Scientist: Which surface of the target does this nanobody have to cover?

Colleague: A patch of helices and loops on a thermonuclease family protein from Georhizobium profundi, where charged and hydrophobic side chains lie together. Every structure and outcome here comes from computation, with no laboratory measurement behind it.

Scientist: The target sequence is: MITMLMTLPDCTGPNRAERGLTCLVDGDTGWESGRNWRYEGIDAPEISRPECEREKVLGHMATDRLRELMAGGYEIEWLDRSGRYGRELATIRLADGRDAGEVLIADGLAQRWPNEGNIWCGR

The starting nanobody is: QVQLVESGGGLVQAGGSLRLSCAASGFSLSSYTGHWYRQAPGKEREWVAAINGSSSLTHYADSVKGRFTISRDNAKNTVYLQMNSLKPEDTAVYYCNVLVFITGTRVEDYWGQGTQVTVSS

The predicted pose of the binder on its target:
Amino acid sequence: MITMLMTLPDCTGPNRAERGLTCLVDGDTGWESGRNWRYEGIDAPEISRPECEREKVLGHMATDRLRELMAGGYEIEWLDRSGRYGRELATIRLADGRDAGEVLIADGLAQRWPNEGNIWCGR
Amino acid sequence: QVQLVESGGGLVQAGGSLRLSCAASGFSLSSYTGHWYRQAPGKEREWVAAINGSSSLTHYADSVKGRFTISRDNAKNTVYLQMNSLKPEDTAVYYCNVLVFITGTRVEDYWGQGTQVTVSS
């Protein structure tokens, strides 16, 4: 099977578990076959409630970059832990063996978690 | 020592074009998102455009979409802003900006000195 046939859409609408969605929310959150994952150890800029324009821009860039990386083929590596509100901690291994979160950090599109707060707005 | 140096600003008539350059030294741009900002007299600094480290993604402020193009040349360690169809409201000091990751959770927010663009009507 060719692993580069589709790019993931943005998540829309409710009942994502029931609908079995595979989609991205932002650069560190998404859904895989109805399972809500949260990327372990990284923190992407906020899209929905950014503190400044730079954070909003970088949040969209982080999501688009992750979509691009995952289009080349990926595997969700589920951890043995669930976060609050049903989100499962995970990492994403790309077909070439890279960790997608490390790529985002290297691109300046995510920071390591835990961290000292919002760096995206300067000051 | 990390340094960003903008060049290419100047005086141009409305409808004209300019190409700004941001040359980086002390680090490789290929790993980081490059940004352009601008600040007009008496106004807050505003974001203009961004290009990611791999050059696969670009984003623009609504006010410049279709007129401005951000690009990079990793061989020259330089980010560019091609500005076409310039308007008097584009008059500002243009700044290059990069967030550089140092260690662990530490980042440094580097800015150039700026280059003046003046668009006459």

Numbering is sequential along each chain, with no antibody scheme. Each trial is compared with the current lead, initially this nanobody, which the prediction cannot place reliably on the target.

Take p.Asp109His in the binder's CDR3, where the aspartate has no dependable contacts. Would that variant beat the current lead?

Colleague: Probably not; it is predicted to fall short. The placement remains uncertain, so no contact explains the drop.

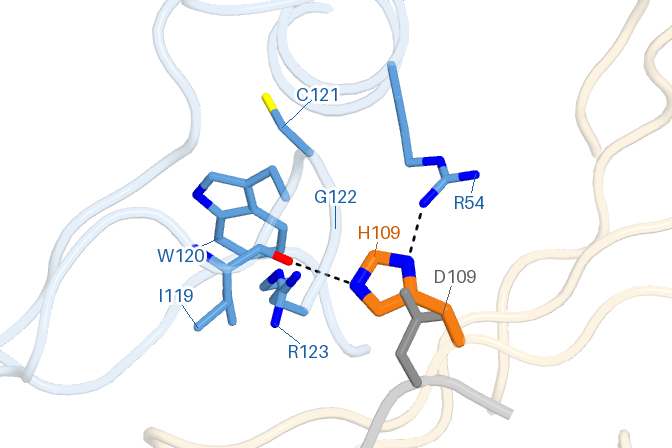
The binder's p.Asp109His with target Arg54 and Ile119 to Arg123; close-ups show old side chains in gray, new ones in orange and target residues in blue. In every panel, a dashed line is a polar contact in that particular model; the text follows the consensus of the predictions, so the two can differ.

Scientist: Assess whether p.Ala50Pro, p.Ile51Tyr and p.Ser56Leu together damage binding. All are in CDR2, with no known partners.

Colleague: They do; predicted binding suffers, and the pose is still unsettled. Proline can strain a backbone, but these replacements cannot be judged separately.

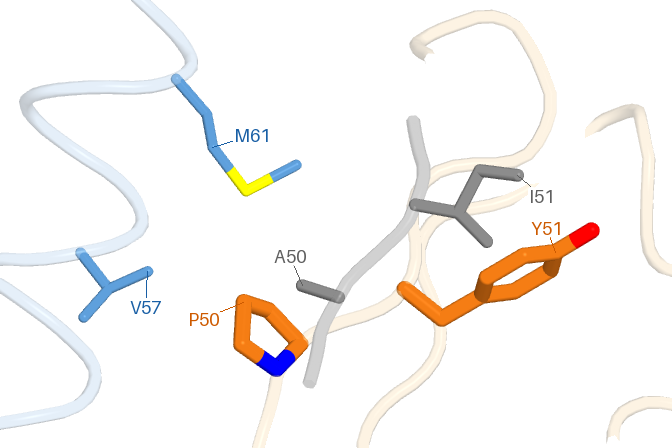
The binder's p.Ala50Pro and p.Ile51Tyr with target Val57 and Met61.

Scientist: Evaluate the effect on affinity of p.Val107Ala, at a CDR3 position whose contacts are also unresolved.

Colleague: There is no discernible effect on predicted affinity. The smaller side chain brings no reliable pose, and the starting design stays.

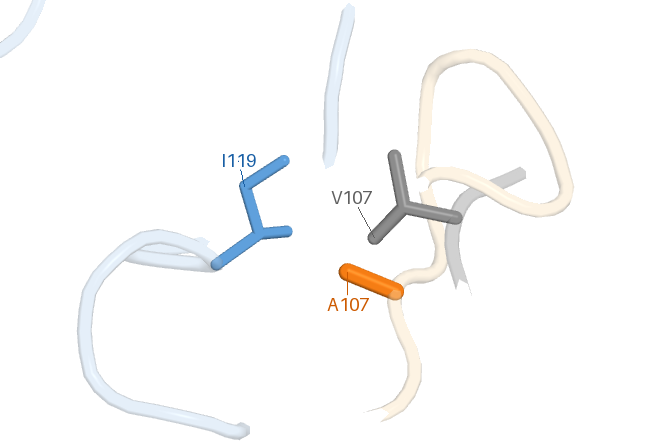
The binder's p.Val107Ala with target Ile119.

Scientist: What's the binding outcome of p.Leu57Phe? This CDR2 leucine has no established partner either.

Colleague: A predicted reduction. The aromatic ring may be awkward to accommodate, but without a trustworthy pose that is a guess.

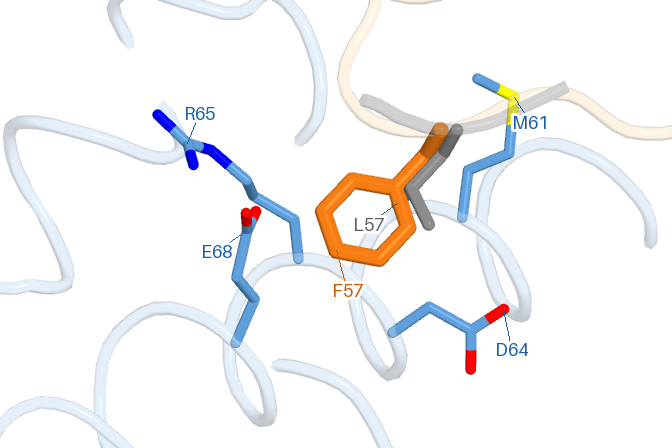
The binder's p.Leu57Phe with target Met61, Asp64, Arg65 and Glu68.

Scientist: Back at the binder's unplaced Asp109, would p.Asp109Asn make binding worse or better?

Colleague: Worse, in the prediction. Like histidine, asparagine removes the negative charge, but again there is no settled interface to show whether that matters.

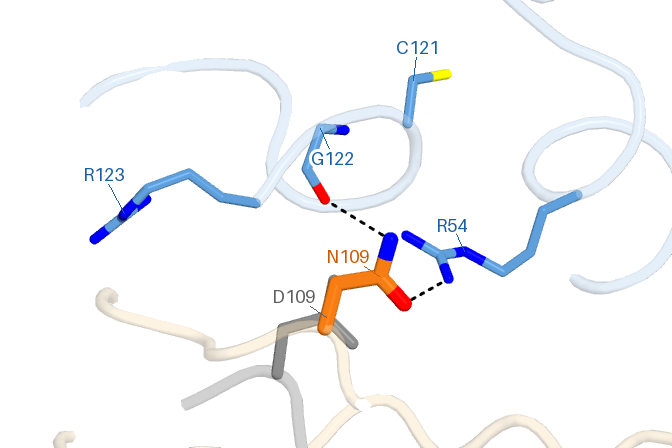
The binder's p.Asp109Asn with target Arg54, Cys121, Gly122 and Arg123.

Scientist: If p.Leu57Ile were made, at that same leucine with no defined contacts, would binding suffer?

Colleague: No, predicted binding improves greatly, and this becomes the current lead. The nanobody now has a credible pose, with its Ile57 resting against target Met61, Asp64 and Arg65. Isoleucine is the same size as leucine but branches nearer the backbone, so its shape probably suits this helix face better than leucine's or phenylalanine's.

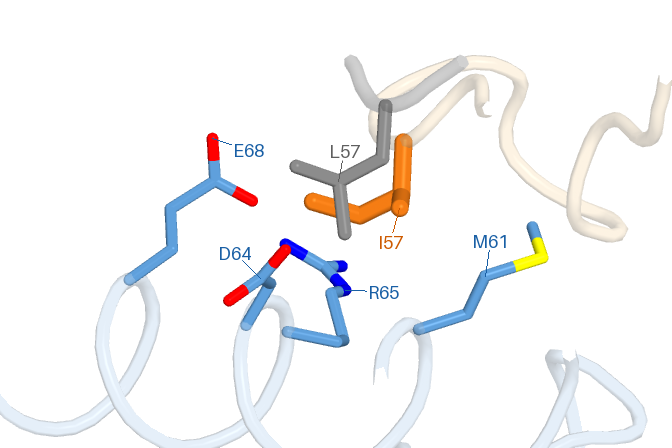
The binder's p.Leu57Ile with target Met61, Asp64, Arg65 and Glu68.

Scientist: The binder's Thr103, in CDR3, makes no consistent contact with the target. Would p.Thr103Gly beat the current lead?

Colleague: Probably not; they are predicted to be even, so the threonine stays. Glycine finds no lasting partner either. Elsewhere, the binder's Asn52 and Ser54 lose hydrogen bonds to target Asp107, and its Thr105 leaves target Asn115, at no evident net cost.

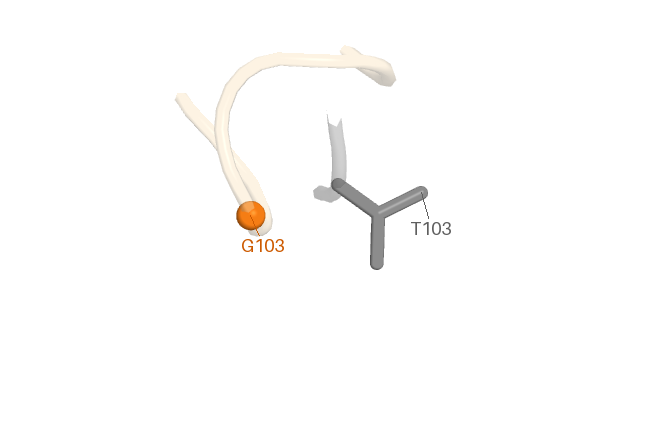
The binder's p.Thr103Gly, with no target residue near enough to draw.

Scientist: In CDR1, Thr33 lies against target Leu58 and Met61 and hydrogen bonds to the backbone of target Gly108. Assess whether p.Thr33Val damages binding.

Colleague: It doesn't; modelled binding improves, and the replacement is kept. Valine gives up the hydrogen bond, retains both hydrophobic neighbours and adds target Leu109. It has a methyl where threonine has a hydroxyl, which probably suits such oily surroundings.

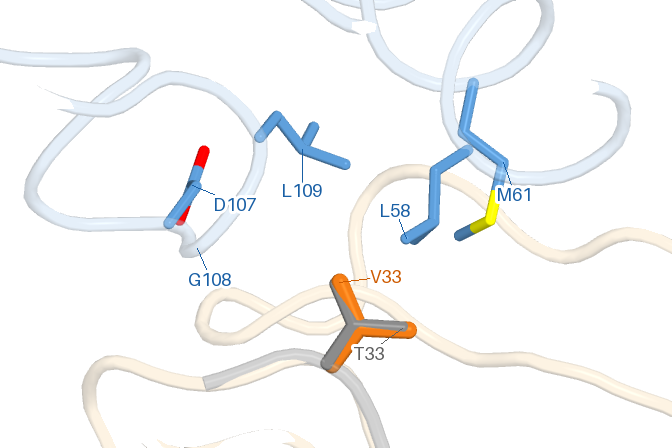
The binder's p.Thr33Val with target Leu58, Met61, Asp107, Gly108 and Leu109.

Scientist: Evaluate p.Asn52Leu. This CDR2 asparagine hydrogen bonds to target Asp107 and touches target Leu109.

Colleague: Predicted affinity increases, giving a new current lead. Leucine nestles among target Arg65, Asp107 and Leu109, and the binder's Gly104 gains a backbone hydrogen bond with target Arg112. The binder's Ser31, Ser54 and Ser56 lose hydrogen bonds to target Gly108, Asp107 and Glu68, respectively. The broader packing, perhaps helped by the new CDR3 bond, seems to outweigh those losses.

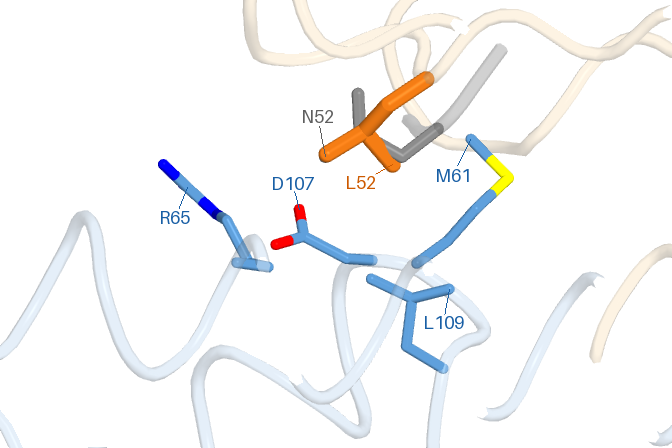
The binder's p.Asn52Leu with target Met61, Arg65, Asp107 and Leu109.

Scientist: What's the outcome of combining p.Phe101Thr, p.Thr103Gly and p.Val107Ala in CDR3? Phe101 covers target Gly108, Ala110, Gln111, Ile119 and Trp120. Thr103 has no regular partner, and Val107 meets target Ile119.

Colleague: An improvement in predicted binding, and all three are carried forward. The binder's Thr101 touches only target Gly108, its Ala107 still reaches target Ile119, and the backbone of its Gly103 hydrogen bonds to target Arg112. The binder's Thr105 loses contact with target Asn115. Smaller residues may let the loop settle against the arginine, but none earns individual credit: the glycine and alanine were each neutral in earlier designs, and the threonine is untested alone.

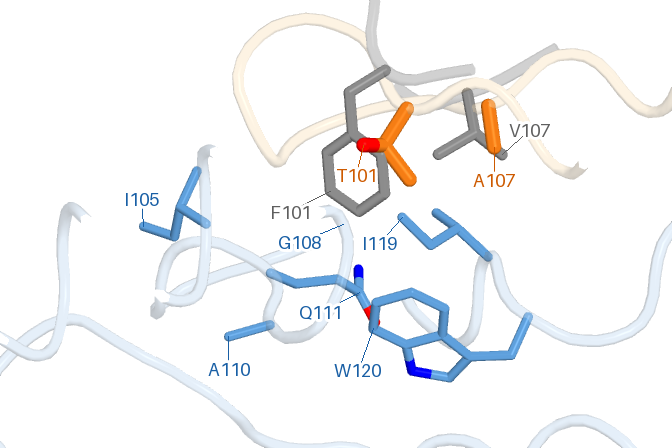
The binder's p.Phe101Thr and p.Val107Ala with target Ile105, Gly108, Ala110, Gln111, Ile119 and Trp120.

Scientist: Ser31 in CDR1 only grazes target Ala106 and Asp107. Would p.Ser31Gly make the binder worse or better?

Colleague: Neither, by the prediction, so serine remains. Glycine brushes the same residues plus target Gly108, which suggests that this side chain at the rim contributes little.

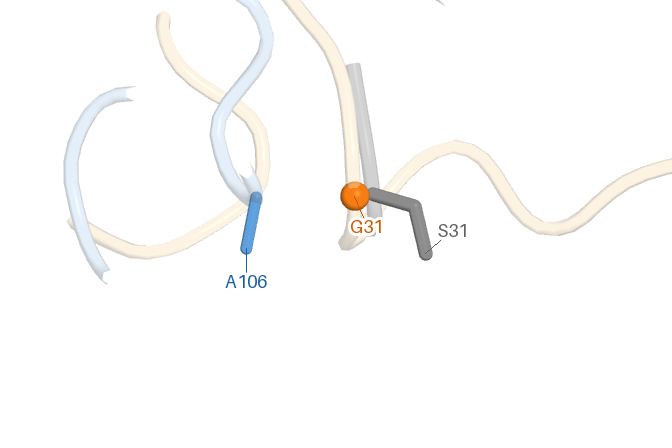
The binder's p.Ser31Gly with target Ala106.

Scientist: If p.Ile57Val, p.Leu99Trp and p.Gly104Gln were made together, would binding suffer? Ile57 now sits on target Asp64 and Arg65. In CDR3, Leu99 contacts target Arg54 and Trp120, and Gly104 pairs its backbone with that of target Arg112.

Colleague: Yes, it is expected to suffer, and the set is dropped. Valine adds target Met61, tryptophan adds target Leu58 and Ile119, and glutamine lies along target Arg112 and hydrogen bonds to its backbone. However, the binder's His35 loses target Arg54 and Leu58, and its Thr101 loses target Gly108. The large tryptophan may displace its neighbours, though the other replacements could share the blame.

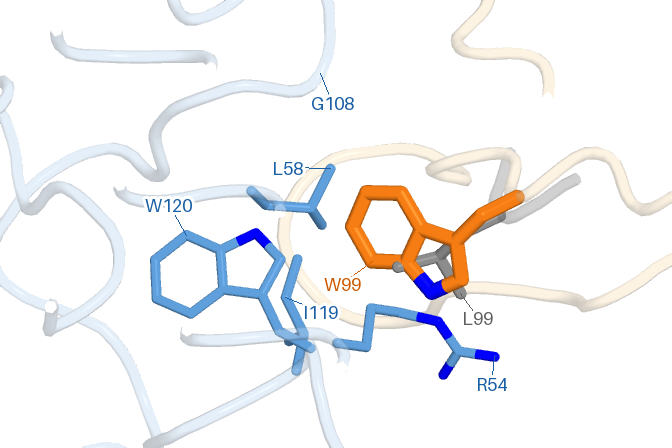
The binder's p.Leu99Trp with target Arg54, Leu58, Gly108, Ile119 and Trp120.

Scientist: Would a variant with p.Ser54Tyr, p.Ile57Asp and p.Gly103Tyr beat the current lead? In CDR2, Ser54 hydrogen bonds to target Asp107 and Ile57 leans on target Asp64 and Arg65, while Gly103 has its backbone bond to target Arg112.

Colleague: Probably not; it is predicted to fall far short. The binder's Tyr54 merely packs against target Asp107, while its Tyr103 keeps the backbone bond. Its Asp57 loses the packing and puts a negative charge near target Glu68. The binder's Ser55 also loses its hydrogen bond to that glutamate, and its Leu52 shifts from target Arg65 to Met61. Charge repulsion is a plausible cause, but this trial does not isolate it.

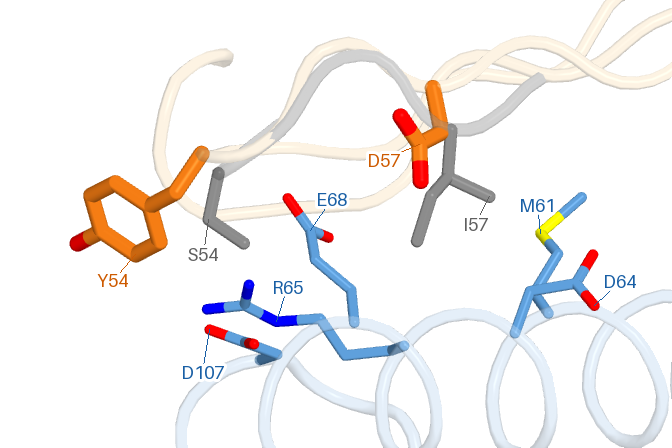
The binder's p.Ile57Asp and p.Ser54Tyr with target Met61, Asp64, Arg65, Glu68 and Asp107.

Scientist: In the current lead, the binder's Asp109 forms a salt bridge with target Arg54. Assess whether p.Asp109Thr damages binding.

Colleague: It doesn't; computed binding is stable, and the aspartate is retained. Threonine touches target Arg123 instead, and the binder's Trp111 gains a hydrogen bond to that arginine's backbone, while its His35 loses target Arg54 and Leu58. The gains may offset the losses. So the negative charge looks dispensable here, although histidine and asparagine did worse in the starting design.

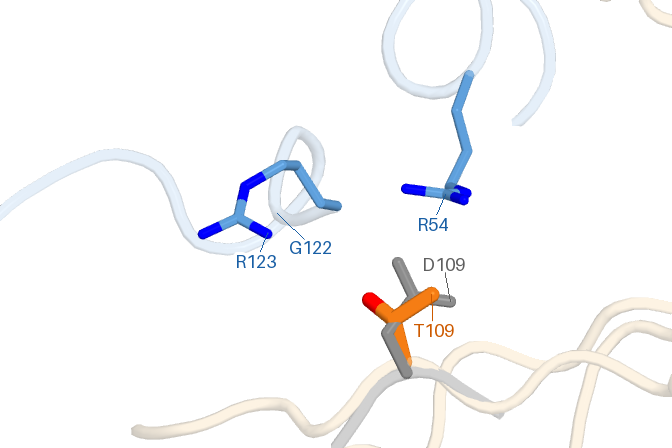
The binder's p.Asp109Thr with target Arg54, Gly122 and Arg123.

Scientist: Evaluate p.Gly103Leu, where the glycine's backbone hydrogen bonds to target Arg112.

Colleague: No clear change in predicted affinity, so glycine stays. Leucine loses the bond and only skims target Ile105 and Arg112. Apparently neither that bond nor the absence of a side chain is essential.

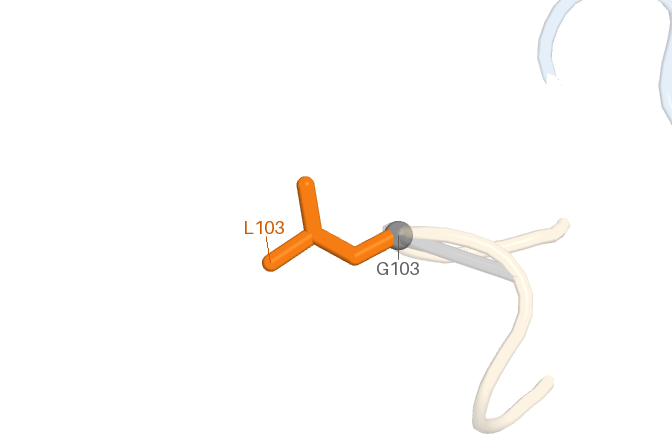
The binder's p.Gly103Leu, with no target residue close enough to be shown.

Scientist: Which design is best overall?

Colleague: The one carrying p.Thr33Val, p.Asn52Leu, p.Leu57Ile, p.Phe101Thr, p.Thr103Gly and p.Val107Ala. It is predicted to bind far better than the start, with a confidently modelled interface.

Its sequence is: QVQLVESGGGLVQAGGSLRLSCAASGFSLSSYVGHWYRQAPGKEREWVAAILGSSSITHYADSVKGRFTISRDNAKNTVYLQMNSLKPEDTAVYYCNVLVTIGGTRAEDYWGQGTQVTVSS

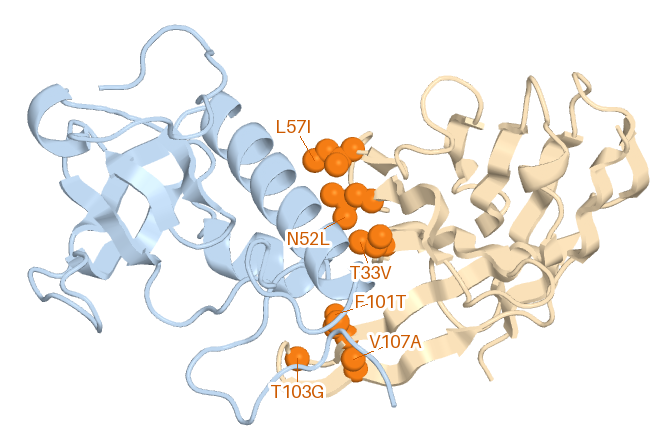
The whole final complex, with the target pale blue, the binder pale orange and side chains that differ from the start as orange spheres.

Scientist: So what does this target want from a binder?

Colleague: The predictions favor compact hydrophobic side chains over target Leu58, Met61, Leu109 and the stem of Arg65. The best-supported choices are the binder's Ile57, Val33 and Leu52, each an improvement on its own. Its His35, Trp47, Ala50 and His59 cover more of the same helix.

Around that core, the model has the binder's Ser54 and Ser55 hydrogen bonding to target Asp107 and Glu68. Target Arg54 is held by the binder's Asn97, Leu99 and Asp109, though threonine serves about as well as that aspartate. In CDR3, the predictions favor small residues at 101, 103 and 107 as a group, with the loop's backbone meeting target Arg112. Binder positions 31 and 103 tolerate some change.

They argue against leucine or phenylalanine at binder position 57. Less certainly, since these appear only in combinations, they discourage a negative charge there, proline at 50 and bulky aromatics at 54 or 99. Throughout, a good fit seems to matter more than additional contacts.